# Designing a minibinder for inosine triphosphate pyrophosphatase

The target is inosine triphosphate pyrophosphatase from Mesangiospermae.

Target sequence: MSGGYPPSPSSLPSQSSPSGNEEAMRVLTRPVTFVTGNAKKLEEVRAILGNSIPFQSLRLDLPELQGEPEEISKGKARLAATEVNGPVLVEDTCLCFNALNGLPGKIRKWFLQKIGHEGLNNLLMAYEDKSAYAACVFSLALGPNTEPLTFVGKTMVNFCAL

Starting binder: DDEDEEEDEEALEEMMNIVKETPEYQELDPEEKKLFMIQLAILILIAKEMGTFDFNSKKIRKLLKSPEGRRLLRRIVRKVRRYLRKRR

Every structure and outcome here is a computer prediction, and none has been measured in an experiment.

## Round 1: Glu31 to His

This swap leaves predicted binding about the same. On the binder's third helix, Glu31 rests against target Leu28. Histidine keeps that contact and adds a hydrogen bond to the target's Met25 backbone, to no evident benefit. The starting design remains the template, the best design so far and the basis for the next swap.

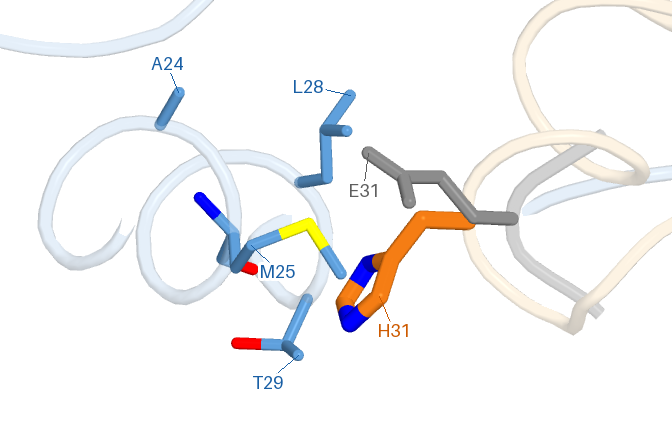
Glu31 to His, with the old side chain gray, the new one orange, and target residues including Met25 and Leu28 blue. The close-ups each come from a single predicted structure, whose polar contacts are dashed; the text counts only contacts that most of the models share.

## Round 2: Ile38 to Lys, Leu43 to Arg, Lys48 to Arg

The modelled interaction gets much weaker. In the template, Ile38 nestles against target Ile53 and Leu140, Leu43 grazes target Phe151, and Lys48 forms a salt bridge with target Glu44. The variant cannot be placed reliably. Burying a charge at position 38 is a plausible cause, though the swaps are not separated.

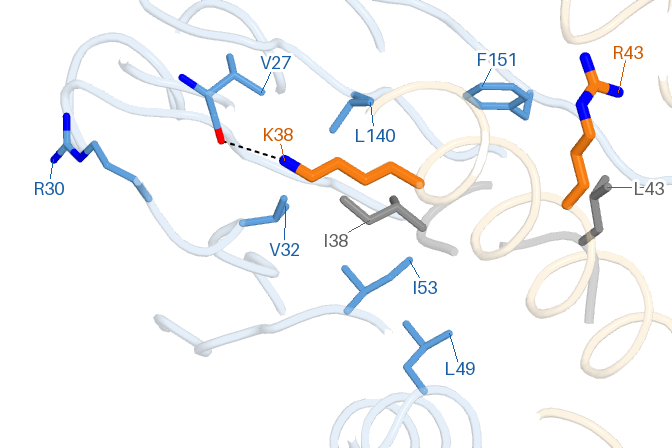
Ile38 to Lys and Leu43 to Arg, with target Ile53, Leu140 and Phe151.

## Round 3: Leu35 to Ala

Alanine is predicted to impair binding. Leu35 only brushes target Leu140, yet without it the binder's position becomes uncertain. So light a contact does not explain the loss.

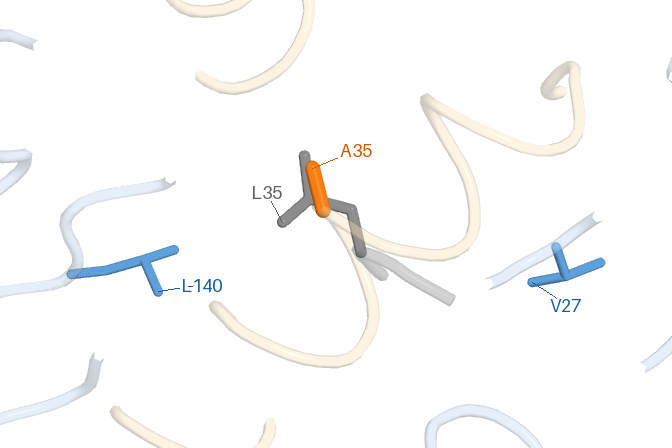
Leu35 to Ala, with target Val27 and Leu140.

## Round 4: Leu45 to Ile

The modelled interaction holds steady, and the template stays. Leu45 lies against target Glu44, Val45, Ile48 and Phe138. Isoleucine, similarly sized and equally oily, covers the same patch and also reaches target Lys41.

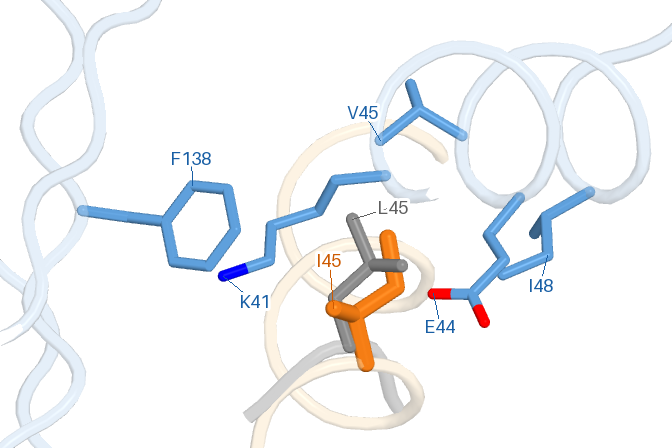
Leu45 to Ile, with target Lys41, Val45, Ile48 and Phe138.

## Round 5: Lys20 to Gln, Leu45 to Gly, Ile46 to Phe

Together these are predicted to impair binding severely, and no dependable arrangement emerges. Lys20 hardly meets the target, but Leu45 and Ile46 both lean on target Phe138. Glycine removes a side chain and tends to loosen helices, while phenylalanine may crowd target Phe138 and Phe151.

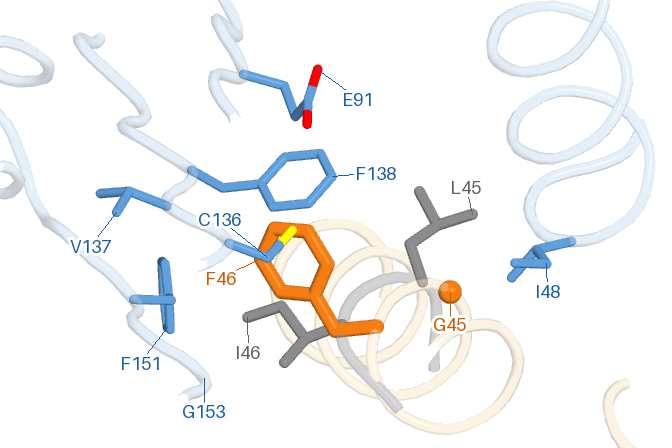
Ile46 to Phe and Leu45 to Gly, overlaid on the template's pose, with target Ile48, Phe138 and Phe151.

## Round 6: Ile38 to Tyr, Ile44 to Leu, Leu45 to Val

The modelled interaction weakens. Ile38 normally meets target Ile53 and Leu140, while Ile44 and Leu45 share target Ile48. Tyrosine may be too bulky or valine too short, but the new contacts are too uncertain to tell.

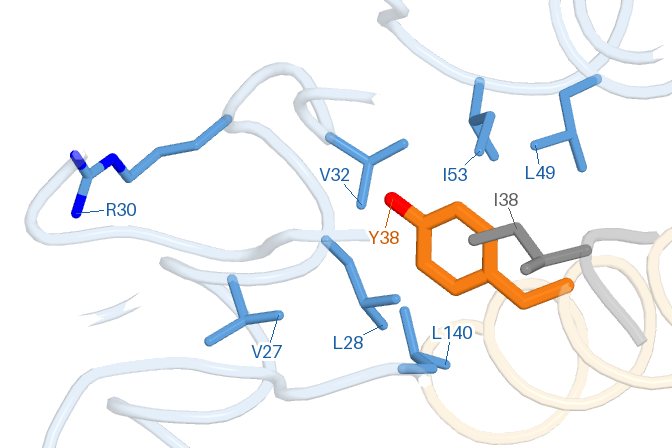
Ile38 to Tyr, with target Leu28, Ile53 and Leu140.

## Round 7: Glu31 to Met

Predicted binding hardly moves, so the swap is dropped. Methionine extends the contact with target Leu28 to Ala24 and Met25. As with histidine, touching more surface here brings no clear advantage.

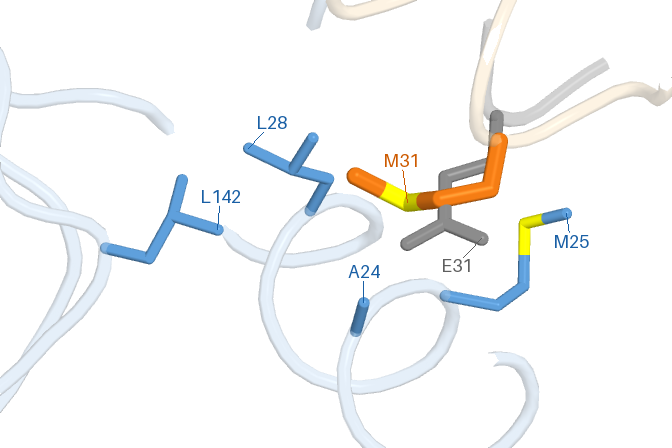
Glu31 to Met, with target Ala24, Met25 and Leu28.

## Round 8: Met50 to Leu

This swap is predicted to improve binding greatly, and it enters the template. Both side chains sit on the target's strands, against Ala134, Cys136, Gly153, Lys154 and Thr155. Leucine is less flexible and may fit this surface more snugly. Nearby, binder Ile46 now reaches target Cys136 and binder Glu49 hydrogen-bonds to target Thr93, although binder Lys48 loses its salt bridge.

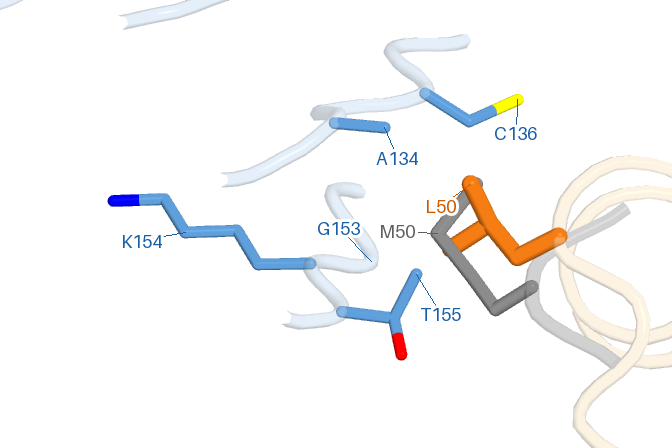
Met50 to Leu, with target Ala134, Cys136 and Thr155.

## Round 9: Glu9 to Phe, Leu45 to Met, Arg87 to Leu

The modelled interaction is about as strong as before. Phe9 finds target Ala47, Met45 trades target Ile48 for Lys41, and the Leu87 backbone hydrogen-bonds to target Asn21. These new contacts bring no net gain, and the template is unchanged.

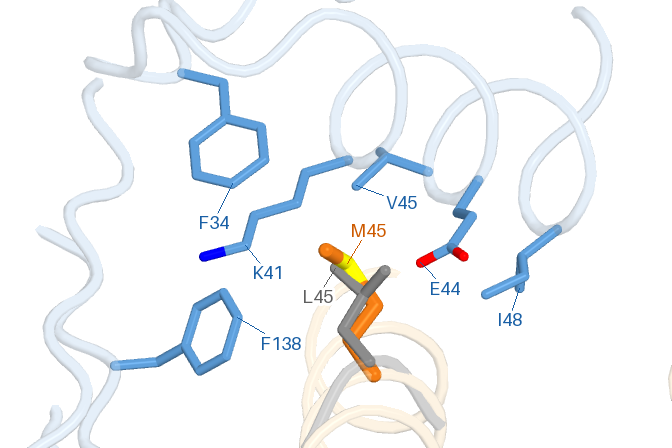
Leu45 to Met, with target Lys41, Val45 and Phe138.

## Round 10: Lys34 to Trp, Ile38 to Val, Leu50 to Asn

This combination is predicted to impair binding sharply. Trp34 touches more of the target than lysine does, but Val38 loses target Leu28 and Phe55. Asn50 hydrogen-bonds to target Thr155 while abandoning the rest of leucine's patch. Lost hydrophobic contact at positions 38 and 50 may outweigh the additions.

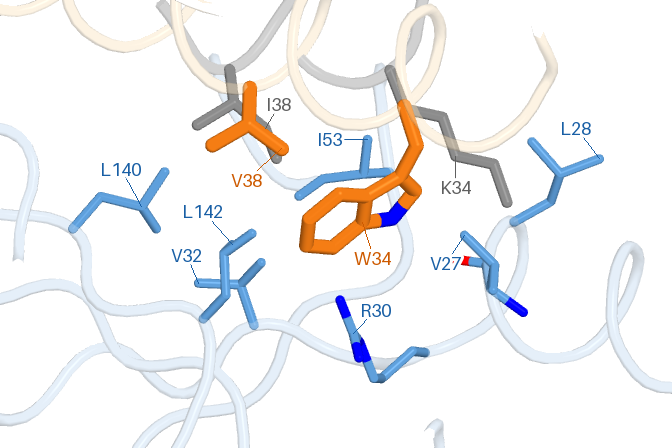
Lys34 to Trp and Ile38 to Val, with target Leu28, Ile53 and Leu140.

## Round 11: Lys34 to Arg, Leu50 to Ile, Lys79 to Arg

The modelled interaction gets weaker. Arg34 adds target Thr29, but Arg79 lacks lysine's hydrogen bond to the target's Thr150 backbone, and Ile50 no longer reaches target Ala134 or Cys136. Isoleucine branches closer to the backbone than leucine, so shape may matter here as well as oiliness.

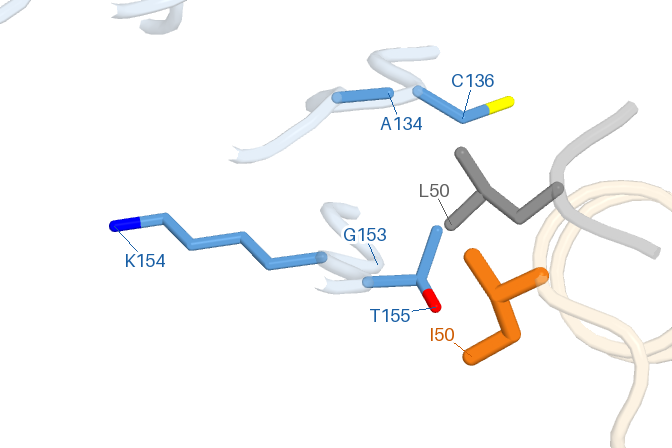
Leu50 to Ile, with target Ala134, Cys136 and Gly153.

## Round 12: Leu35 to Glu

On its own, this swap makes the modelled interaction far weaker. In the current template, Leu35 sits against target Leu28 and Leu142, which glutamate only skims. A charge probably suits these leucines poorly. Taken with the alanine result, this suggests position 35 needs a sizeable nonpolar side chain.

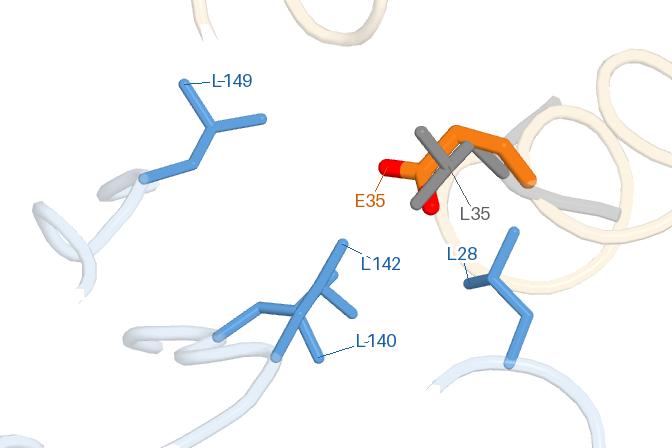
Leu35 to Glu, with target Leu28, Leu140 and Leu142.

## Round 13: Glu13 to Arg, Leu45 to Met, Lys62 to Glu

These swaps are predicted to improve binding, and all three join the template. Met45 keeps target Val45 and Phe138 while exchanging Ile48 for Glu44. Positions 13 and 62 have no lasting target contact before or after. Met45 also appears in round 9 without a net gain, so the contacts leave the cause unresolved.

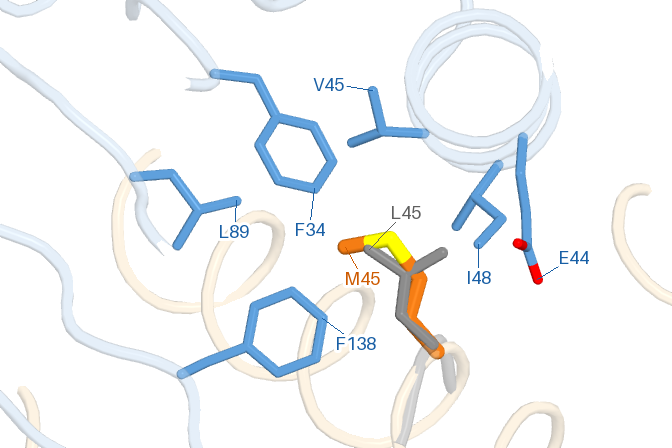
Leu45 to Met, with target Glu44, Val45 and Phe138.

## Round 14: Glu49 to Lys

Reversing this charge is predicted to impair binding. Glu49 sits close to the target's negative Glu91. Lysine turns that into a salt bridge and still hydrogen-bonds to target Thr93, but now approaches the target's positive Lys41. That repulsion, along with contacts lost by binder Lys48 and Thr52, may outweigh the new pairing.

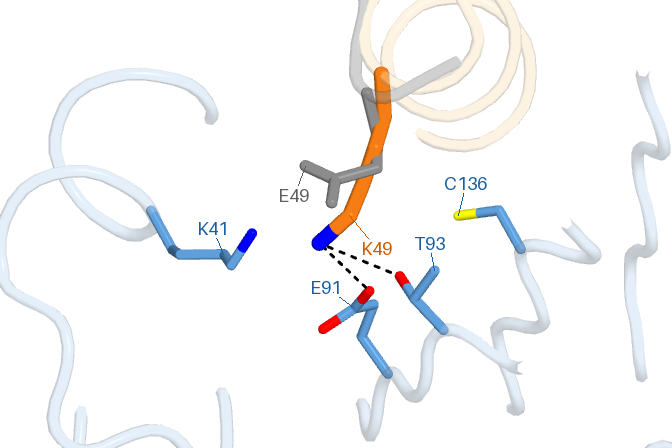
Glu49 to Lys, with target Lys41, Glu91 and Thr93.

## Round 15: Glu31 to Gln, Lys79 to Ile, Leu84 to Glu

The result is a weaker modelled interaction. Gln31 eases away from target Arg26, and position 84 stays on the fringe of target Met25. Ile79 loses both lysine's hydrogen bond to the target's Thr150 backbone and its contact with Phe151. Since position 31 tolerates other swaps, position 79 is a reasonable suspect.

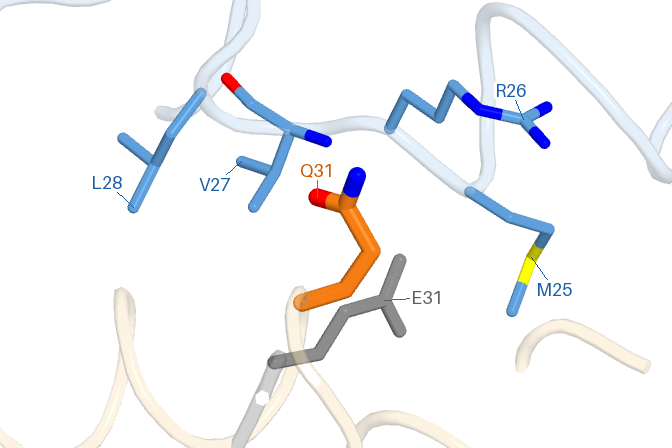
Glu31 to Gln, with target Met25, Arg26 and Leu28.

## Round 16: Glu5 to Asp, Glu9 to His, Leu50 to Tyr

The modelled interaction weakens greatly. Asp5 preserves the salt bridge to target Lys40, and His9 picks up target Ala47. Tyr50 keeps leucine's partners and hydrogen-bonds to the target's Cys136 backbone, but binder Ile46 and Glu49 both lose that cysteine. The large ring may be nudging its neighbours away.

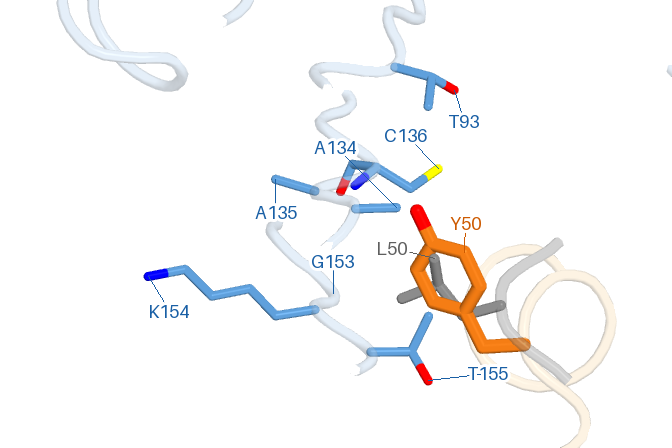
Leu50 to Tyr, with target Ala134, Cys136 and Thr155.

## Round 17: Ile42 to Leu, Met45 to Leu, Lys48 to Arg

This set is predicted to impair binding heavily. Leu42 retains target Leu89, Phe138 and Phe151, Leu45 regains target Ile48, and Arg48 slips back from target Glu44. Such modest contact changes do not account for so large a drop.

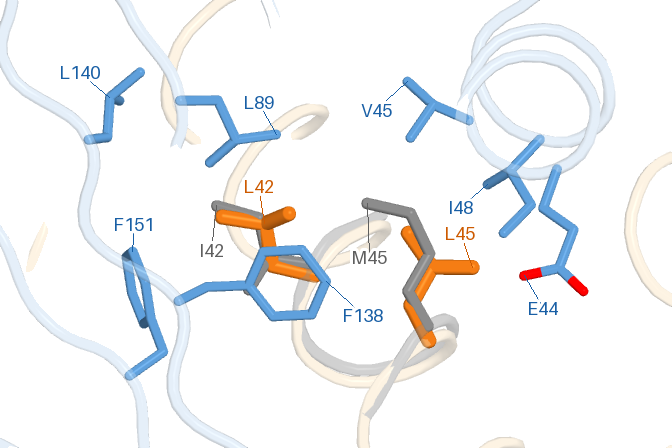
Met45 to Leu and Ile42 to Leu, with target Ile48, Leu89, Phe138 and Phe151.

## The resulting design

The best design is the round 13 template, carrying Glu13 to Arg, Leu45 to Met, Met50 to Leu and Lys62 to Glu. Its modelled interaction is much stronger than the starting binder's, and its interface is predicted with confidence.

Final binder: DDEDEEEDEEALREMMNIVKETPEYQELDPEEKKLFMIQLAILIMIAKELGTFDFNSKKIRELLKSPEGRRLLRRIVRKVRRYLRKRR

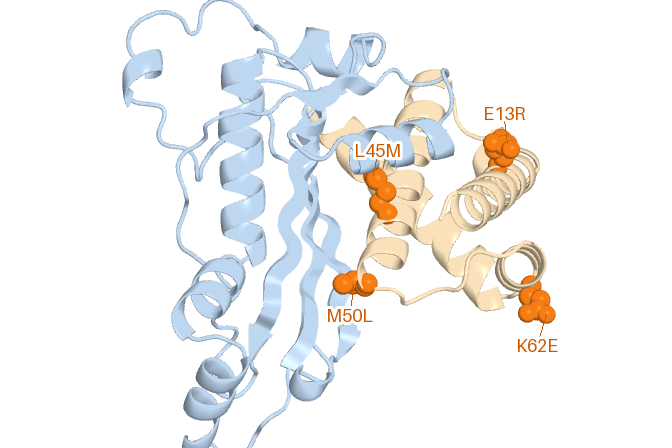
The final complex, with the target pale blue, the binder pale orange and the changed side chains as orange spheres.

## What this target wants

The predictions favor a hydrophobic face along the binder's third helix. Ile38 meets target Ile53 and Leu140, Ala41 and Ile44 cover target Ile48, and Ile42, Met45 and Ile46 gather around target Phe138. Position 45 can accommodate leucine, isoleucine or methionine, depending on the accompanying swaps. Position 50 looks choosier: leucine gives the clearest gain, while variants carrying asparagine, isoleucine or tyrosine fall behind. Leucine is also preferred at position 35, despite its modest contacts.

Around this core, the predictions favor glutamate over lysine at position 49 and, more tentatively, keeping Lys79 beside the target's Thr150 backbone. They argue against putting charges on the hydrophobic face, greatly shrinking or enlarging its side chains, or sacrificing its fit for an extra hydrogen bond.